The target is the bacterial FAD assembly factor SdhE, with this sequence: MESLSTFKKRLLYQSQHRGMREMDFLLGAFGERIQRMPRSELKEFEFLLSFSDQTLYSLFFDEGPLPEGVSKSLVKEVLTFKKM

The starting antibody Fv, its heavy and light chains each numbered sequentially, is: VH: QVQLKESGPGLVAPSQSLSITCTVSGFSHTSKQRHWVRQPPGKGLEWLGVIYGRGLVFYNSALMSRVSISKDNSKSQVFLKMKSLQTDDTAMYYCARMPGYRSSSGPDGDYWGQGTSVTVSS VL: QAVVTQESALTTSPGETVTLTCRSSTGAHTDGRYFNWVQEKPDHLFTGLIGGKSNQVPGVPARFSGSLIGDKAALTITGAQTEDEAIYFCALDTIRYNVFGGGTKLTVL

A model of the two together, with the target as the first chain:
């Protein structure tokens, strides 16, 4: 089983290195929240990160549908997380 | 096809608040980003802020204490509110959808409203 | 916050190729730093020309093209026409904020 520390580092890296500027900005900024997440929430975030940039752009920047299985509360957290 | 129209008060007294509505019309009911921009008489453009379709909002840092942007999707409207107006807030105020990156959706169109004049005067 | 600098004025002639430039104080362009180009004609008529990764806005005449050259954005008008006399603004787009340059007044004589 992946350690919690290793899991957090991997998800932080993945959230910051998607290659699309909007996703790197939004998900990368949210990545600092990862440090305080329990494993169950990290698994929800990992699932969110499994979707394409096109799908996630539609979700966060347009009003696209919530993909099946994606946590509604997590999406709200990403949208409300501020990072100046 | 997509049209943006600003509606505002025209004349505002100093220290009062400004409220401008941007109404989106046409066939598209898209939730794309909407920017607010102003142009003082004889001067260039000043960006005020943006609201993205899911409600993510950013402001010009020099103005963020006085500016609020919100929207009502059921009415296809975006709102600009500014408080504590002074005479140097006199400008044309525009809402706009600026070109952005959306390779899968094709290029975003660029749409500017005709603007609404706001004069801050005693 | 970034400062965006443009030439204040340029003069060209019909049929000539002219290039307007736009520089951000925060340095070189990247995938996270786009420049939009907007044309202002009399009576506050604004038309977007270039956006995203220097892509032409649909419906804009083919003579307008955008590019990124070193630390600058460039708007090139290949074969300028008298109706191209206008003020041209560039805007740095960083998702979180936009900064307009002061505008370039293009005269076509």
């Amino acid at each position: 089983m992946e350690s919690l520390s290793t899991f957090k580092k991997r998800l932080l890296y993945q959230s910051q290195h998607r290659g699309m500027r909007e996703m790197d900005f939004l998900l990368g900024a949210f990545g600092e929240r990862i440090q305080r997440m329990p494993r169950s929430e990290l698994k929800e975030f990992e699932f969110l990160l499994s979707f394409s940039d096109q799908t996630l752009y539609s979700l966060f920047f347009d009003e696209g549908p919530l993909p099946e299985g994606v946590s509604k509360s997590l999406v709200k957290e990403v949208l409300t997380f501020k990072k100046m | 096809q997509v049209q943006l129209k600003e509606s505002g008060p025209g004349l505002v007294a100093p220290s009062q608040s400004l409220s401008i509505t941007c109404t989106v019309s046409g066939f598209s009911h898209t939730s794309k980003q909407r920017h607010w921009v102003r142009q003082p008489p004889g001067k260039g453009l000043e960006w005020l802020g943006v609201i993205y379709g899911r409600g993510l909002v950013f402001y010009n840092s020099a103005l963020m204490s006085r500016v609020s942007i919100s929207k009502d999707n059921s009415k296809s409207q975006v709102f600009l509110k500014m408080k504590s107006l002074q005479t140097d807030d006199t400008a044309m105020y525009y809402c706009a959808r600026m070109p952005g990156y959306r390779s899968s959706s094709g290029p975003d169109g660029d749409y500017w409203g005709q603007g609404t004049s706001v004069t801050v005067s005693s | 916050q970034a400062v965006v600098t443009q030439e204040s004025a340029l003069t060209t002639s019909p049929g000539e190729t002219v290039t307007l430039t736009c520089r951000s104080s925060t340095g070189a362009h990247t995938d996270g730093r786009y420049f939009n180009w907007v044309q202002e004609k009399p009576d506050h008529l604004f038309t977007g020309l270039i956006g995203g990764k220097s892509n032409q806005v649909p419906g804009v005449p083919a003579r307008f093209s955008g590019s990124l050259i070193g630390d600058k954005a460039a708007l090139t008008i290949t074969g300028a026409q008298t109706e191209d006399e206008a003020i041209y603004f560039c805007a740095l787009d960083t998702i979180r904020y936009n900064v307009f340059g002061g505008g370039t007044k293009l005269t076509v004589l």

All structures and effects on binding described here are computed estimates, and none has been tested by experiment.

Briefly, what does light Asn98→Trp do to binding?

It is predicted to improve it, and this mutant replaces the starting design as the running best. Position 98 lies in CDR-L3, where neither the asparagine nor the tryptophan keeps up a contact with the target. Elsewhere, heavy Arg102 takes over from heavy Tyr101 in resting against target Met20. The large indole ring may influence how the neighboring loops sit, but the contacts give no clear explanation for the gain.

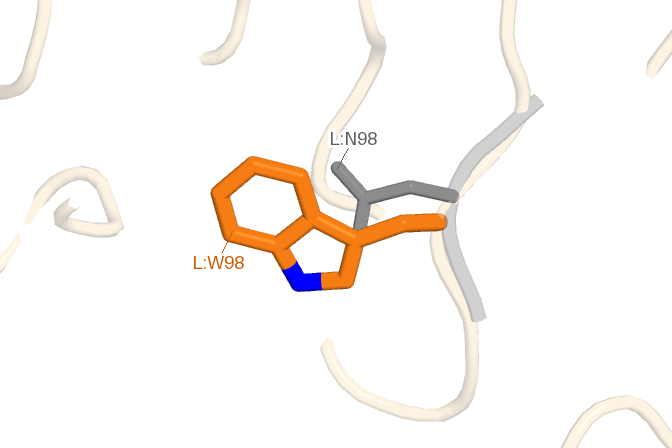
Light Asn98→Trp has no target residue near enough to draw; in the close-ups, the old side chain is gray, the new one orange and the target's residues blue. Only one of the repeated predictions is pictured each time, with dashes for its possible hydrogen bonds; a bond that most other predictions lack is treated as absent in the text.

True or false: the heavy Arg54→Leu mutant would outperform the running best in binding the target.

False, it is predicted to underperform, so the arginine stays. From CDR-H2, Arg54 hydrogen-bonds to the backbone of target Leu59, Glu63 and Gly64 while lying against Phe60, Glu63 and Leu79. Leucine preserves that packing, but its side chain cannot donate hydrogen bonds. Heavy Leu56 also loses touch with target Leu79, and target Met20 passes from heavy Arg102 back to heavy Tyr101. The likely lesson is that nonpolar contact alone does not satisfy this site.

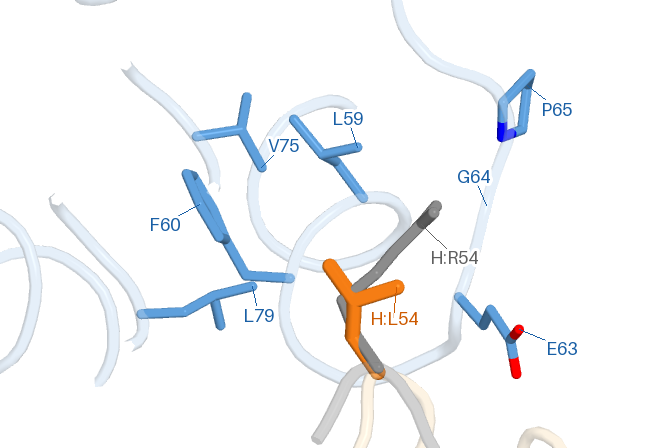
Heavy Arg54→Leu is shown with target residues including Leu59, Phe60, Glu63, Gly64 and Leu79.

Could heavy Leu56→Asp weaken the interaction with the target?

Yes, it is expected to weaken it severely, and the substitution is dropped. Leu56, in CDR-H2, nestles among target Leu26, Phe61, Leu79 and Lys83, a largely hydrophobic patch. With aspartate there, the antibody cannot be placed on the target with any confidence, so there are no new contacts to compare. A short, charged side chain probably covers this patch poorly and is costly to pull out of water, even with a lysine nearby.

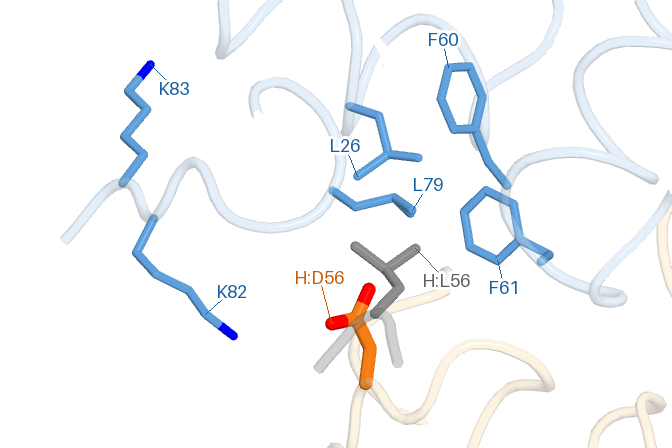
Heavy Leu56→Asp is shown with target residues including Leu26, Phe61, Leu79 and Lys83.

How does the heavy Arg54→Asn mutant fare against the target compared with the running best?

It fares far worse in the prediction and is set aside. Arginine spans the site, brushing target Phe60 and Leu79 and bonding to the backbone of Leu59, Glu63 and Gly64. The asparagine mutant yields no reliable binding arrangement. An amide can donate hydrogen bonds, but this one is probably on too short a stalk to reach those backbone groups, and it offers little nonpolar surface.

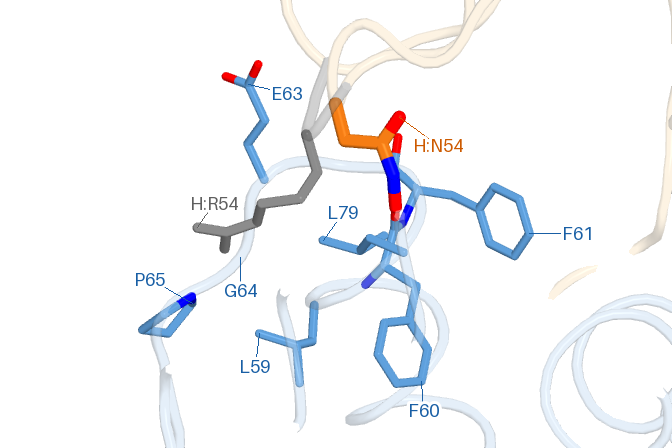
Heavy Arg54→Asn appears alongside target residues including Leu59, Phe60, Glu63, Gly64 and Leu79.

In short, how does light Ile95→Leu affect binding?

It has essentially no predicted effect, and the running best keeps its isoleucine. Either residue at this CDR-L3 position sits against target Arg21, Glu22 and Phe25. The two are equally large and differ in where they branch, which suggests that this surface accepts aliphatic bulk without demanding one exact shape.

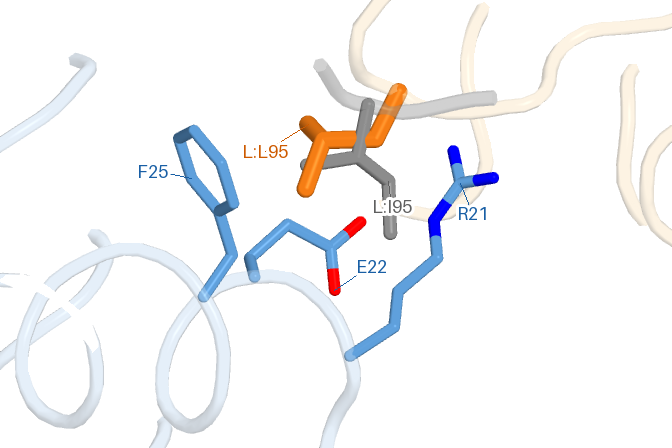
Light Ile95→Leu is shown next to target Arg21, Glu22 and Phe25.

True or false: the heavy Arg54→Gln mutant would bind the target better than the running best.

False, its modeled binding is weaker, and it is not kept. Glutamine retains the packing against target Phe60, Glu63 and Leu79 and the hydrogen bond to the Leu59 backbone, but gives up the bonds to Glu63 and Gly64. Meanwhile, heavy Tyr101 settles against target Met20 and Tyr57, and heavy Arg102 leaves Met20. Glutamine's extra length may be why it suffers less than asparagine, yet a neutral amide seems only a partial substitute for arginine's broad, charged tip.

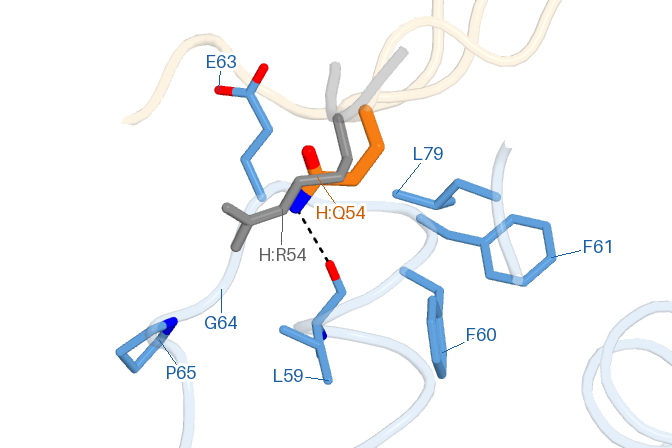
Heavy Arg54→Gln is pictured with target residues including Leu59, Phe60, Glu63, Gly64 and Leu79.

Could heavy Arg54→Ile loosen the antibody's hold on the target?

Yes, the prediction is much weaker binding, so Arg54 remains. The antibody shifts on the target, and isoleucine touches only Leu79, losing the backbone hydrogen bonds and the packing against Phe60 and Glu63. Leucine also lacks those bonds but does less harm, so shape probably matters too. Isoleucine branches right next to its own backbone, which may fit badly where arginine begins as a slender chain.

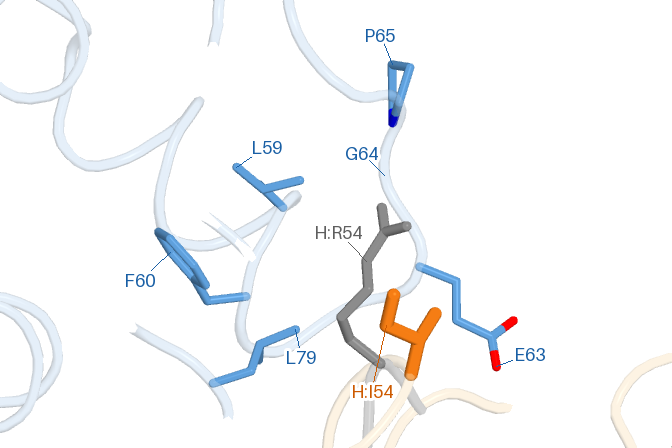
Heavy Arg54→Ile is shown near target residues including Leu59, Phe60, Glu63, Gly64 and Leu79.

How, does the heavy Tyr101→Arg mutant compare with the running best?

It is predicted to fare better and becomes the running best, carrying light Trp98 with it. In the preceding design, this CDR-H3 tyrosine has no lasting contact with the target. The arginine lands close to target Arg21, a pairing of like charges that would ordinarily be unfavorable. These contacts do not account for the improvement, and they give no grounds for crediting the positive charge.

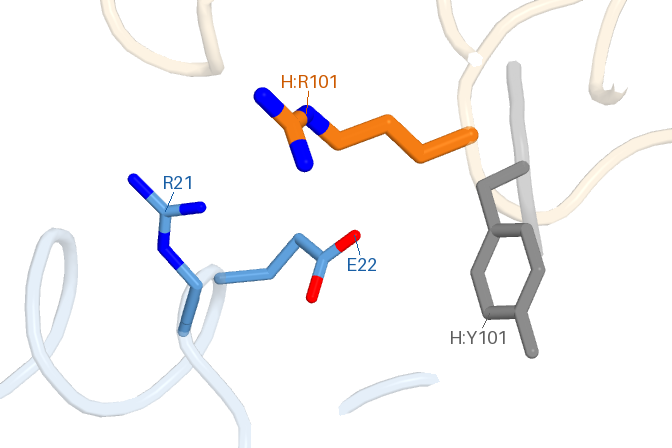
Heavy Tyr101→Arg is shown with target Arg21 and Glu22.

Briefly, what becomes of binding with heavy Arg54→Asp?

It is badly impaired in the prediction, and the substitution is discarded. In the running best, Arg54 bonds to the backbone of target Leu59 and Gly64 and leans on Phe60, Glu63 and Leu79. With aspartate, no trustworthy complex emerges. A short carboxylate cannot donate hydrogen bonds to backbone carbonyls, and it would bring negative charge toward target Asp62 and Glu63. Because neutral asparagine also does very poorly, repulsion is unlikely to be the whole story.

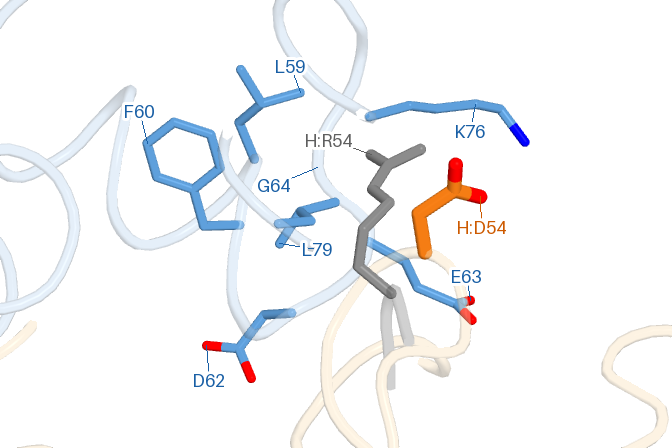
Heavy Arg54→Asp is drawn with target residues including Leu59, Phe60, Asp62, Glu63, Gly64 and Leu79.

True or false: the heavy Gly53→Tyr mutant would outdo the running best in binding.

True, it is computed to bind better, and Tyr53 joins heavy Arg101 and light Trp98 in the running best. The glycine, in CDR-H2, makes a backbone-to-backbone hydrogen bond with target Phe61. Tyrosine trades that bond for packing against the target loop at Asp62 and Glu63. Heavy Arg54 stops packing against Glu63, and the framework residue heavy Asn73 loses its hydrogen bond to that glutamate. The broad ring apparently covers enough of the loop to outweigh these losses.

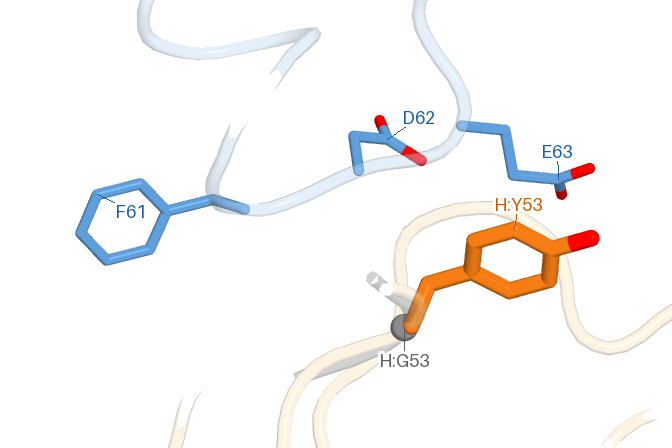
Heavy Gly53→Tyr is shown beside target Phe61, Asp62 and Glu63.

Could light Asp31→Ser weaken the interaction?

That is unlikely, as predicted binding stays similar, and the running best is unchanged. Asp31, in CDR-L1, forms a salt bridge with target Arg21, whereas serine has no persistent contact. The bridge thus seems to contribute little overall, perhaps because water can satisfy these charged groups about as well as they satisfy each other.

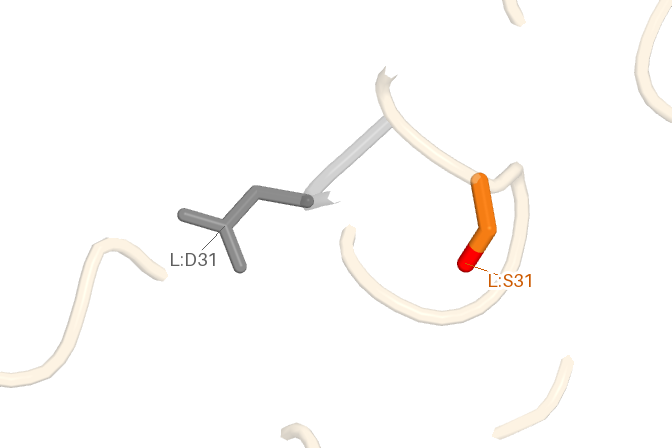
Light Asp31→Ser is shown with the old binder laid onto the new pose and no target residue close enough to draw.

How does the light Thr30→Val mutant fare beside the running best?

It fares about equally in the model, so threonine is retained. This CDR-L1 residue only grazes target Arg21, and valine makes no consistent contact. Exchanging a hydroxyl for a methyl group preserves the shape, and the lost polarity probably matters little at the fringe of the interface.

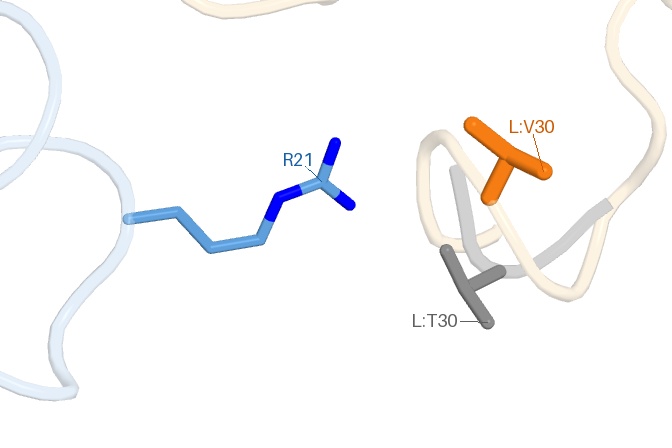
Light Thr30→Val is shown near target Arg21.

Briefly, what does heavy Tyr53→Lys mean for binding?

It is predicted to impair it, and Tyr53 stays. The tyrosine lies across target Asp62 and Glu63, while lysine rests against Glu63 alone. A positive charge might look well suited to this acidic loop, but no salt bridge forms. With tyrosine ahead of both glycine and lysine, the position appears to reward broad surface contact more than opposite charge.

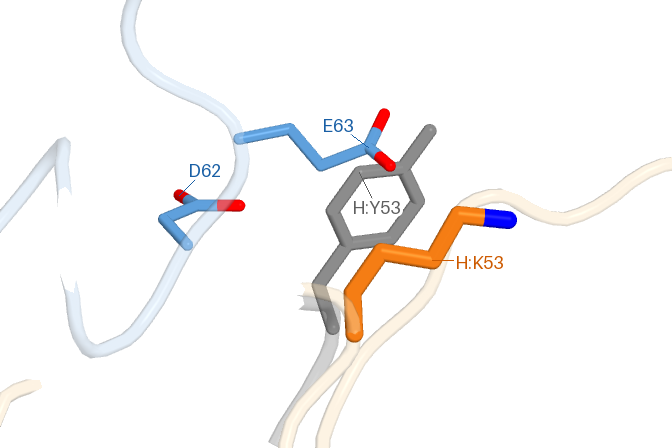
Heavy Tyr53→Lys is pictured with target Asp62 and Glu63.

True or false: the heavy Arg102→Tyr mutant would bind more strongly than the running best.

False, it is expected to fall short and is not adopted. Arg102, in CDR-H3, packs against target Met20, Glu22 and Tyr57 and forms a salt bridge with Glu22. Tyrosine still meets Glu22 and Tyr57 but loses Met20 and the charge pairing. Heavy Arg101 picks up a salt bridge to Glu22, and light Arg96 comes to rest on target Met84, without making up the difference. Arginine's combination of reach and charge seems to suit this mixed surface better than a rigid, neutral ring.

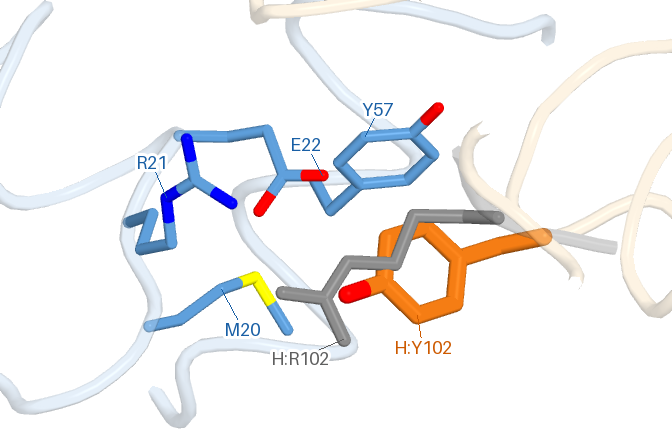
Heavy Arg102→Tyr is shown among target Met20, Arg21, Glu22 and Tyr57.

Could heavy Arg101→Gly weaken binding to the target?

Probably not, since computed binding is much the same, and Arg101 stays in the running best. Glycine removes the positive charge near target Arg21 and makes only glancing contact with Glu22. Elsewhere, light Tyr34 gains packing against Arg21, and light Arg96 hydrogen-bonds to the backbone of target Lys83 and Met84. Arginine's side chain therefore looks dispensable, and the earlier gain may owe more to removing tyrosine than to adding arginine.

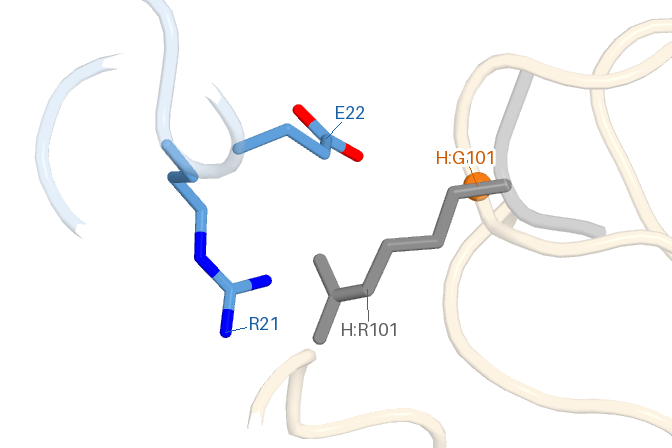
Heavy Arg101→Gly appears with target Arg21 and Glu22.

How does the heavy Phe58→Asp mutant measure up to the running best?

Its predicted binding is far worse, so phenylalanine is kept. This CDR-H2 ring sits against target Phe25, Phe61 and Lys83, whereas aspartate holds no stable contact. The losses spread: heavy Leu56 parts from target Lys83, heavy Met64 parts from target Lys82, and light Arg96 moves from target Phe25 to Leu26 and Phe61. Phe58 probably anchors an aromatic cluster that a small, charged side chain cannot support.

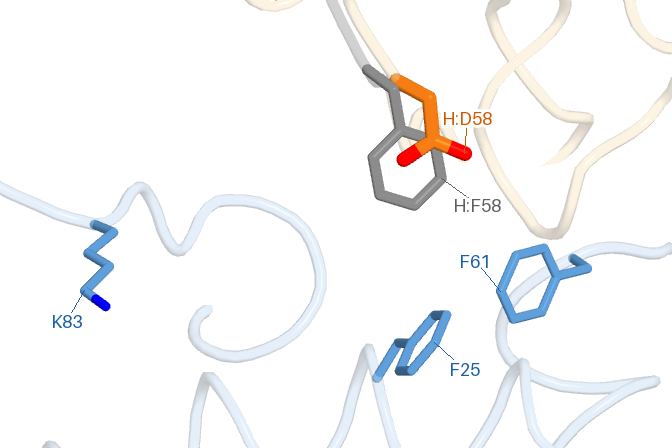
Heavy Phe58→Asp is shown with target Phe25, Phe61 and Lys83.

Which design comes out best overall?

It is the one combining light Asn98→Trp, heavy Tyr101→Arg and heavy Gly53→Tyr. It is predicted to bind far better than the starting design, and its interface is modeled with confidence.

Its sequence is: VH: QVQLKESGPGLVAPSQSLSITCTVSGFSHTSKQRHWVRQPPGKGLEWLGVIYYRGLVFYNSALMSRVSISKDNSKSQVFLKMKSLQTDDTAMYYCARMPGRRSSSGPDGDYWGQGTSVTVSS VL: QAVVTQESALTTSPGETVTLTCRSSTGAHTDGRYFNWVQEKPDHLFTGLIGGKSNQVPGVPARFSGSLIGDKAALTITGAQTEDEAIYFCALDTIRYWVFGGGTKLTVL

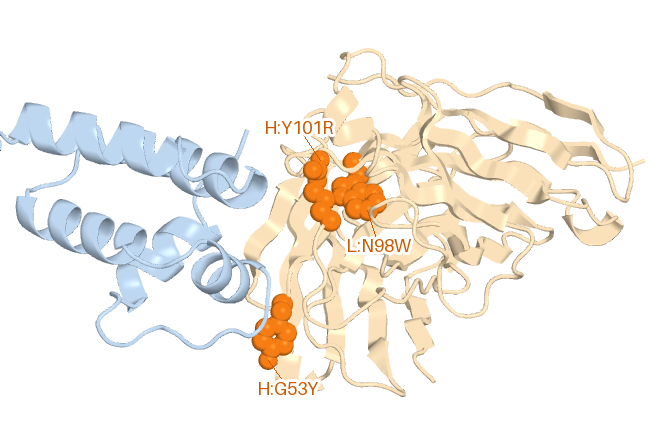
The whole final complex is shown with the target in pale blue, the binder in pale orange and the side chains that differ from the start as orange spheres.

What does this target want from a binder?

The predictions favor an interface built around CDR-H2. Heavy 54 does best as arginine, long enough to pack against target Leu79 and hydrogen-bond to the backbone around Leu59 and Gly64. Heavy 56 and 58 favor hydrophobic side chains, here leucine and phenylalanine, over the patch formed by target Phe25, Leu26, Phe61 and Leu79. Heavy 53 favors a broad tyrosine ring against target Asp62 and Glu63. In CDR-H3, arginine at heavy 102 is preferred for reaching target Met20 and Tyr57 while pairing with Glu22.

There is more freedom near target Arg21, where the tested substitutions at light 30, 31 and 95 make little predicted difference and heavy 101 accepts arginine or glycine. Tryptophan is favored at light 98, for reasons the contacts leave open.

The predictions argue most strongly against aspartate at heavy 54, 56 or 58, and against asparagine or isoleucine at heavy 54. Leucine or glutamine at heavy 54, lysine at heavy 53 and tyrosine at heavy 102 carry smaller but clear penalties. Even beside the target's acidic loop, the models favor side chains that fit the surface, and opposite charge alone is not enough.